Side-Chain Swaps in a Nanobody Designed Against TusE

The target was tRNA 2-thiouridine synthesizing protein E (TusE) from Paucidesulfovibrio, or possibly one domain of it. Its site was a largely helical surface where acidic and other polar side chains lay among aromatic and aliphatic ones.

Target sequence: MATVEFNGKSFEVDEDGFLQSFDGWNPDWVEYVKEQEGIAEITDDHQKVIEFLQDYYKKNGIAPMVRILSKVTGFKLKQIYELFPSGPGKGACKMAGLPKPTGCV

The binder was a nanobody of 116 residues, numbered sequentially along the chain rather than by an antibody scheme.

Starting sequence: EVQLVESGGGLVQAGGSLGLSCSASGLKYGSFAMGWYRQAPGKQREFVARILWSGYTEYADTVKGRFTISRDNAKNTVYLQMNSLKPEDTAVYYCSSEYGPSSEYWGQGTLVTVSS

Predicted structure:
Amino acid sequence: MATVEFNGKSFEVDEDGFLQSFDGWNPDWVEYVKEQEGIAEITDDHQKVIEFLQDYYKKNGIAPMVRILSKVTGFKLKQIYELFPSGPGKGACKMAGLPKPTGCV
Amino acid sequence: EVQLVESGGGLVQAGGSLGLSCSASGLKYGSFAMGWYRQAPGKQREFVARILWSGYTEYADTVKGRFTISRDNAKNTVYLQMNSLKPEDTAVYYCSSEYGPSSEYWGQGTLVTVSS
């Protein structure tokens, strides 16, 4: 268990830098991951992905598979990598505050 | 800090229509879900409607077909169009915003009175 300090906030993370618990998420986590990913700004397309991931996780207790994410958002895998350079798992699911998922690759 | 401000409440005759709006400020990256709840005197607050950033909507059974929720993401504003109003719709209507897993923000409320 490790702690990330950012903007005066503390976040508990696992060995891969994912939040230990979704309950630890706040908007400064998005800023932290944005900087780690080298994303210039969070756009409406980023927000659509984050919203779906959080809503899915709240309902199901697990992250969606990439195929489900792509189907629902309409973004193909290549577009997801364009939005989140580290991909749907280490990029998008991490930014959404989901614990390290088995379904997001 | 996040602030939600409702407007549009007032007195209306049964069968009439009224539009509510809720303007959000202080949101970073916008609200993921916004919605309306209402509380009649002596009753618990009850769900009315909500709308996701993506446009997906959900309504309480008691208002389906009469109320329409919409949002303007560029303005961080959510609207509730209330038609075919009944005296039992009388309540204080609260705007709400879900922002992450445990964050929940509420407006001050706006009174809607439906007279017969």

All structures, and every gain or loss described, were computed rather than measured. In the starting model, the binder's CDR1 loop reached from target Trp25 to Gln54, CDR2 lay beside target Asp44, Gln47 and Glu51, and CDR3 met target Phe22, Trp25 and Lys58. Each step changed the running best, initially the starting design, and was compared with it. Swaps always name binder residues.

Step 1. Lys28Glu, in CDR1, made for a worse predicted binder. The lysine had rested against target Pro27 and Glu31 and formed salt bridges with Asp28 and Glu31. The variant could not be placed reliably on the target, probably because glutamate turned attraction to those two acids into repulsion. Lys28 was retained.

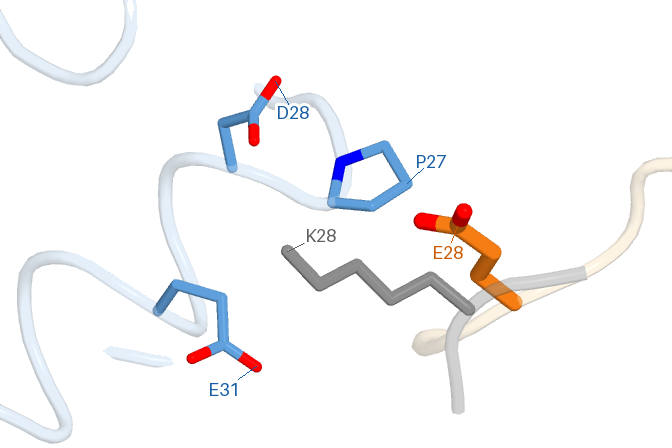
Lys28Glu near target Pro27, Asp28 and Glu31, with the old side chain gray, the new one orange and target residues blue. In every panel, a dashed line is a polar contact in that particular model; a bond that most other predictions lack is treated as absent in the text.

Step 2. Computationally, the binder carrying Ser54Arg, in CDR2, bound unfavorably compared with the running best. The serine had hydrogen-bonded to target Glu51 through both backbone and side chain. Arginine might seem a natural partner for an acid, but no dependable binding position emerged, suggesting that the short hydroxyl fitted where a long cation did not. Ser54 stayed.

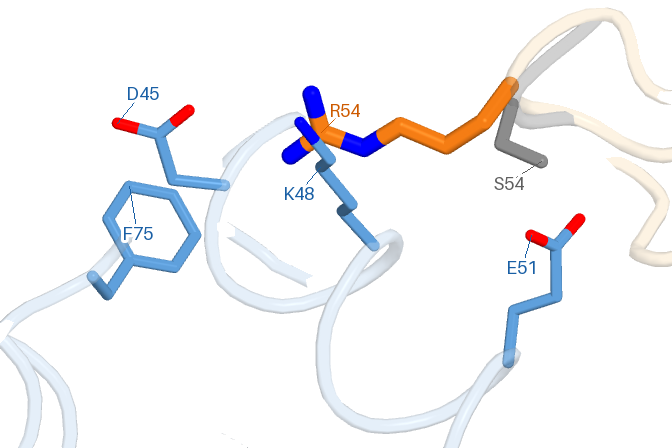
Ser54Arg laid onto the earlier design's pose, with target Asp45, Lys48, Glu51 and Phe75.

Step 3. The modelled interface after Trp53Phe, in CDR2, was plausibly more stable. Phenylalanine preserved the tryptophan's contacts with target Asp44 and Gln47 and its backbone hydrogen bond to Glu51, and also reached Lys48. Elsewhere, a backbone hydrogen bond to target Gln47 passed from binder Tyr29 to Gly30, and binder Tyr99 gained contact with target Trp25. The smaller ring may have let the loops settle more snugly. This variant became the running best.

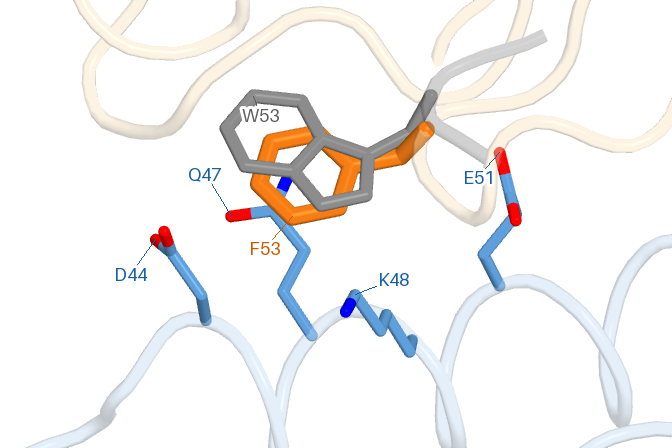
Trp53Phe with target Asp44, Gln47, Lys48 and Glu51.

Step 4. Phe32Asp, in CDR1, made for a much worse predicted binder. The ring had lain against target Trp25, Gln47, Ile50, Glu51 and Gln54, whereas aspartate only grazed Glu51. Binder Lys28 also lost its packing against target Glu31, although CDR2 gained contacts with Glu51 and Asp55. Removing a broad nonpolar surface and placing an acid near another acid probably both hurt. The swap was dropped.

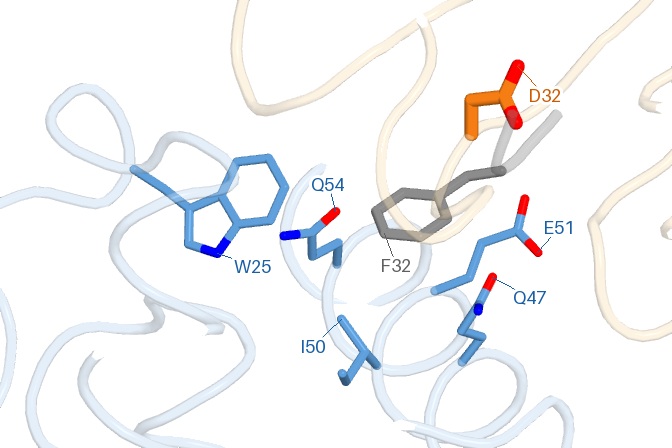
Phe32Asp with target Trp25, Gln47, Ile50, Glu51 and Gln54.

Step 5. Computationally, the binder carrying Phe53Ile bound very unfavorably compared with the running best. Isoleucine touched target Gln47 and Glu51 and kept the backbone hydrogen bond, but no longer reached Asp44 or Lys48. Binder Lys28 again lost its packing against target Glu31. A branched side chain apparently could not cover the helix as a flat ring did, and Phe53 remained.

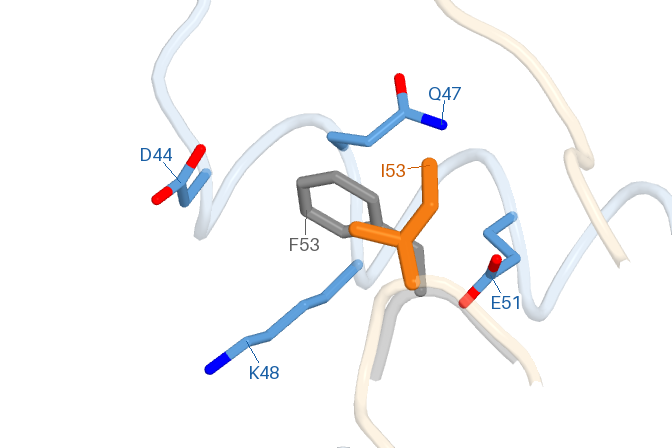
Phe53Ile with target Asp44, Gln47, Lys48 and Glu51.

Step 6. The modelled interface after Tyr29His, in CDR1, was plausibly much less stable. Like tyrosine, histidine contacted target Val30 and Ile42 and hydrogen-bonded to Glu31, but it exchanged packing against Pro27 for packing against Glu31. It also took over the backbone bond to Gln47 from binder Gly30, while binder Phe53 lost target Lys48. These modest shifts did not fully explain so large a penalty, though the smaller, more polar ring may have suited the nonpolar patch poorly. Tyr29 was kept.

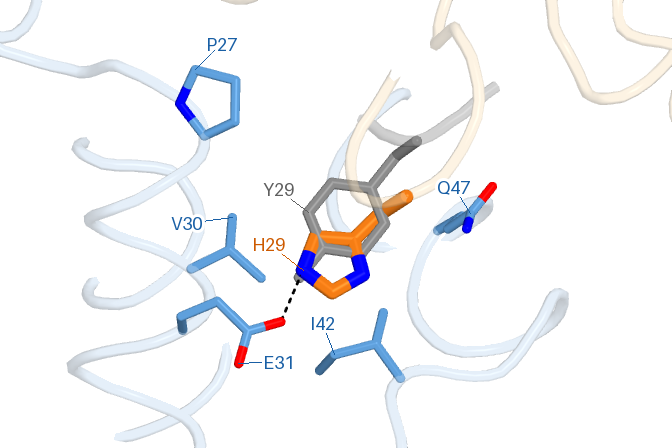
Tyr29His with target Pro27, Val30, Glu31, Ile42 and Gln47.

Step 7. Gly30Glu, in CDR1, made for a far worse predicted binder. Glycine's backbone had hydrogen-bonded to target Gln47, while glutamate held no consistent contact. Glycine permits tight approaches and unusual backbone angles, and either might have been needed here. The swap was discarded.

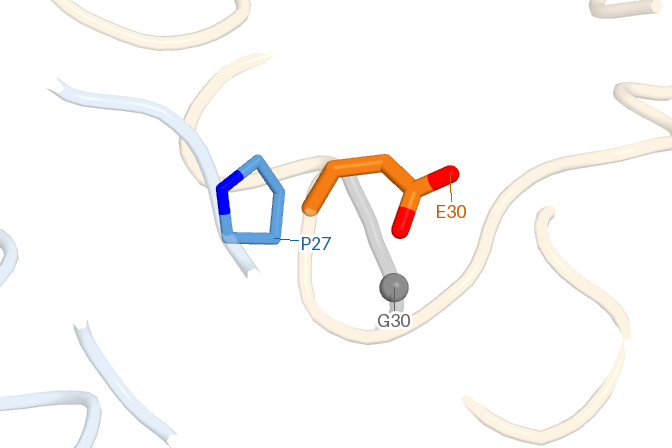
Gly30Glu with target Pro27, the old binder laid onto the new pose.

Step 8. Computationally, the binder carrying Tyr29Leu compared very unfavorably with the running best. Tyrosine had combined packing against target Pro27, Val30 and Ile42 with a hydrogen bond to Glu31, but the leucine variant found no reliable placement. Together with step 6, this suggested that the position needed both a large ring and a polar tip. Tyr29 again stayed.

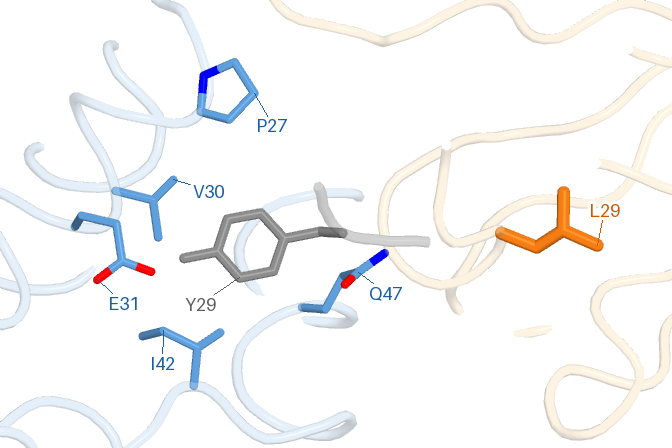
Tyr29Leu laid onto the earlier design's pose, with target Pro27, Val30, Glu31, Ile42 and Gln47.

Step 9. The modelled interface after Arg50Tyr, in CDR2, was plausibly less stable. In the running best, arginine formed a salt bridge with target Asp55 while lying near the like-charged Lys59. Tyrosine made no lasting contact, so losing the attraction seemingly outweighed relieving the repulsion. Arg50 was retained.

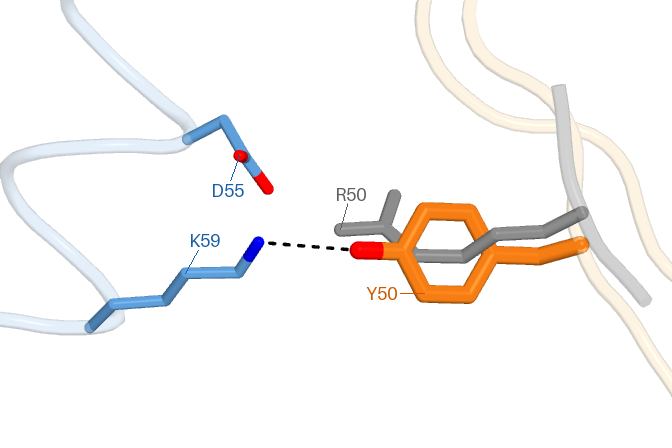
Arg50Tyr with target Asp55 and Lys59.

Step 10. Phe32Arg made for a worse predicted binder. In place of the ring's broad contact, arginine merely brushed target Gln47 and Glu51. Binder Phe53 gained contact with Glu51, but binder Lys28 lost its salt bridge to target Asp28, and binder Ser54 its backbone bond to Glu51. Neither charge had replaced the ring, which pointed to nonpolar shape as the requirement. Phe32 stayed.

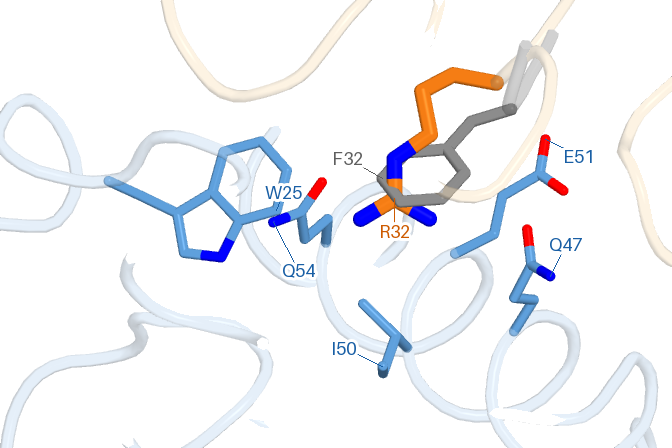
Phe32Arg with target Trp25, Gln47, Ile50, Glu51 and Gln54.

Step 11. Computationally, the binder carrying Leu52Asn, in CDR2, bound favorably compared with the running best. Both side chains rested against target Glu51, and binder Phe32 lost its contact with target Gln54, so the contacts did not account for the gain. A small amide may simply be a better neighbor for a carboxylate than a hydrocarbon is. Asn52 joined Phe53 in the running best.

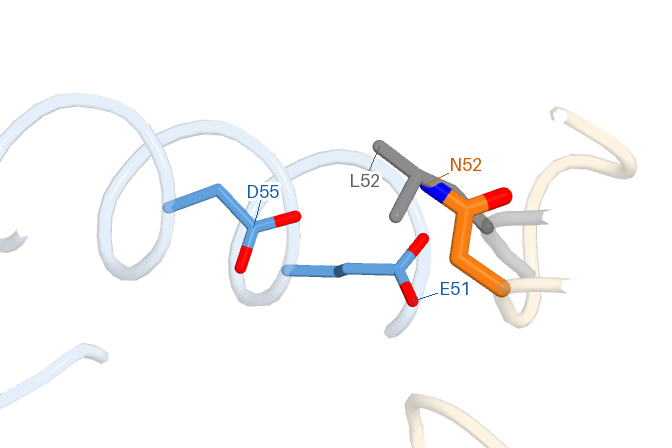
Leu52Asn with target Glu51 and Asp55.

Step 12. The modelled interface after Phe53Leu was plausibly far less stable. Phenylalanine had spanned target Asp44, Gln47 and Lys48, whereas the leucine variant could not be positioned with confidence. As with isoleucine, hydrophobicity without a ring appeared insufficient. The swap was set aside.

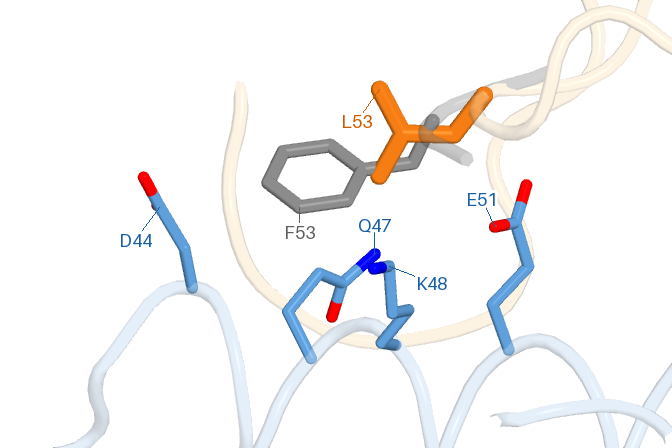
Phe53Leu with target Asp44, Gln47, Lys48 and Glu51.

Step 13. Asn52Tyr made for a much worse predicted binder. Asparagine had sat against target Glu51, but tyrosine only skimmed Glu51 and Asp55. Binder Ser31 gained contacts with target Glu51 and Gln54, while binder Ser54 lost its side-chain hydrogen bond to Glu51. The bulky ring probably disturbed the close fit around this acid, and Asn52 remained.

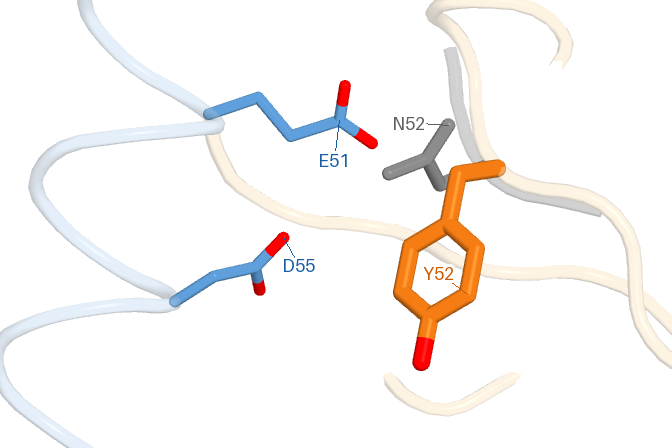
Asn52Tyr with target Glu51 and Asp55.

Step 14. Computationally, the binder carrying Tyr29Ile/Pro101Arg, in CDR1 and CDR3, bound very unfavorably compared with the running best. Tyr29 had contacted target Val30, Glu31 and Ile42, and Pro101 had lain against target Phe22 and Trp25, as proline often does with aromatic rings. No trustworthy arrangement was found for the variant. The result agreed with the earlier swaps of Tyr29, but neither change could be blamed separately, and both were dropped.

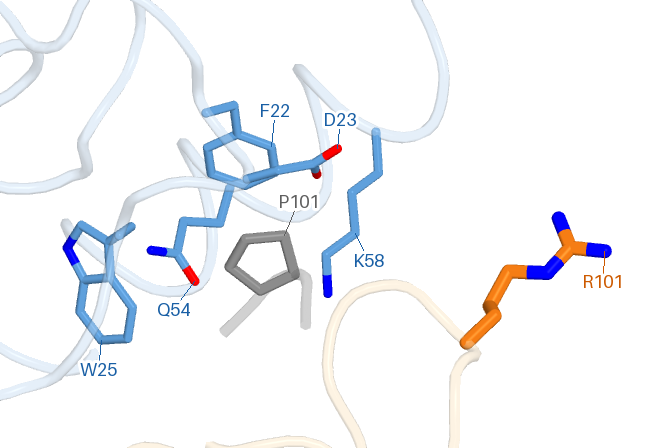
Pro101Arg, with the variant laid onto the earlier design's pose, near target Phe22, Asp23, Trp25, Gln54 and Lys58.

Step 15. The modelled interface after Ser31Thr/Tyr99His, in CDR1 and CDR3, was plausibly more stable. Serine had made no persistent contact. Threonine rested against target Glu51 and Gln54, hydrogen-bonded to Asp55, and bonded to Gln54 through its backbone. Binder Phe32 gained a backbone hydrogen bond to target Glu51, while His99 kept the tyrosine's contacts with target Trp25 and Pro27. The new contacts clustered around Thr31, but neither swap was tested alone, so the credit belonged to the pair. Both entered the running best.

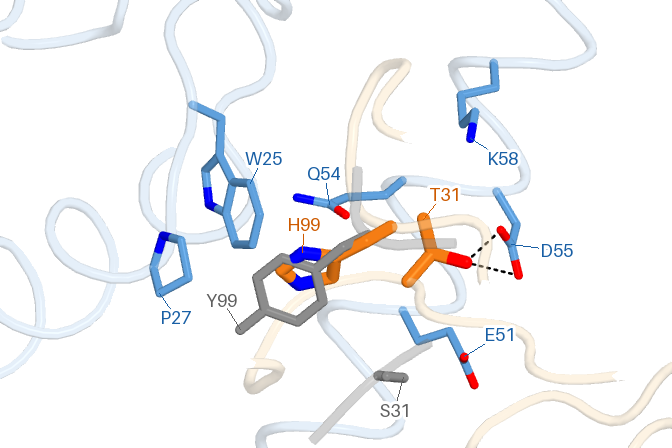
Ser31Thr/Tyr99His with target Trp25, Pro27, Glu51, Gln54, Asp55 and Lys58, the old binder laid onto the new pose.

Step 16. Gly100Tyr, in CDR3, made for a far worse predicted binder. Glycine had formed a backbone hydrogen bond with target Lys58, and the variant had no convincing placement. A large ring may have crowded this close approach or altered the turn before binder Pro101. Gly100 was kept.

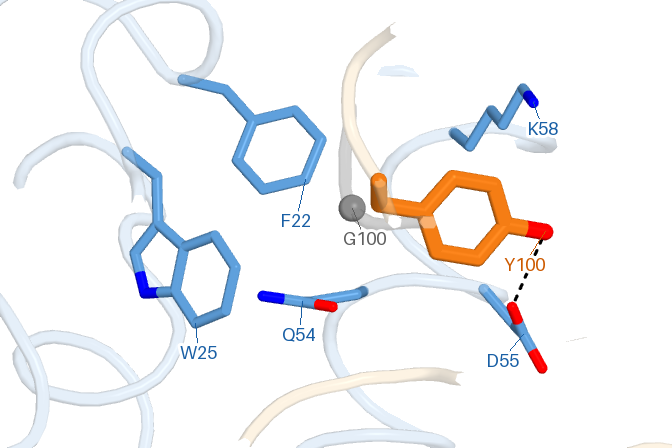
Gly100Tyr with target Phe22, Trp25, Gln54, Asp55 and Lys58.

Step 17. Computationally, the binder carrying Phe32Tyr bound much less favorably than the running best. Phenylalanine's backbone bond to target Glu51 gave way to a glancing contact with Pro27. Binder Lys28 lost its salt bridge to target Glu31, Tyr29 its contact with target Trp25, and Thr31 its backbone bond to target Gln54. One added hydroxyl apparently displaced much of CDR1, suggesting little tolerance for extra size or polarity. Phe32 was retained.

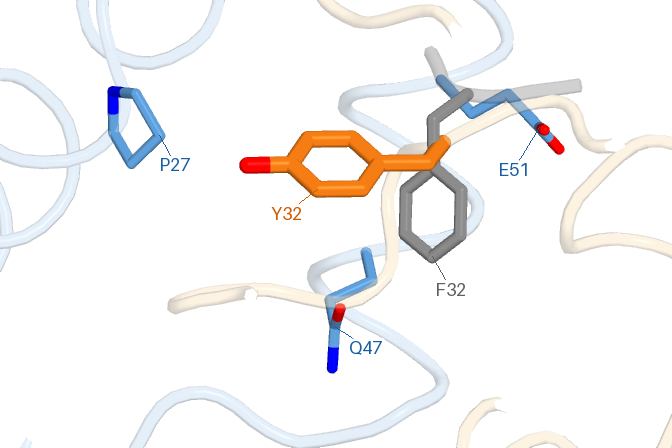
Phe32Tyr with target Pro27, Gln47 and Glu51.

The best design overall came from step 15 and carried Ser31Thr/Leu52Asn/Trp53Phe/Tyr99His. It was predicted to be far better than the starting design, with moderate confidence in its interface.

Final sequence: EVQLVESGGGLVQAGGSLGLSCSASGLKYGTFAMGWYRQAPGKQREFVARINFSGYTEYADTVKGRFTISRDNAKNTVYLQMNSLKPEDTAVYYCSSEHGPSSEYWGQGTLVTVSS

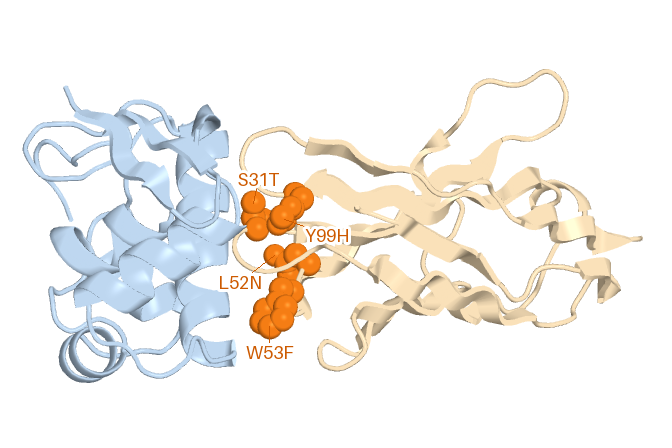
The final complex, with the target pale blue, the binder pale orange and the side chains that differ from the start shown as orange spheres.

The predictions favored a binder that surrounded target Glu51 with hydrogen bonds, supplied in the final model by the backbones of Phe32, Phe53 and Ser54 and the small polar side chains of Asn52 and Ser54. They favored particular rings: tyrosine at binder position 29 across target Trp25, Pro27, Val30 and Ile42, with a hydrogen bond to Glu31; phenylalanine at 53 along target Asp44, Gln47 and Lys48; and phenylalanine at 32. Positive charge was preferred at binder positions 28 and 50, although only Lys28 retained a salt bridge in the final model.

Glycines at binder positions 30 and 100 suited backbone bonds to target Gln47 and Lys58. Thr31, beside target Gln54 and Asp55, and His99, beside Trp25 and Pro27, were favored as a pair, while Pro101 covered target Phe22, Asp23 and Trp25 but was never tested alone. The predictions argued against acids at binder positions 28 and 30, aliphatic side chains at 29 or 53, histidine at 29, charge or a hydroxyl at 32, and added bulk at 52, 54 or 100.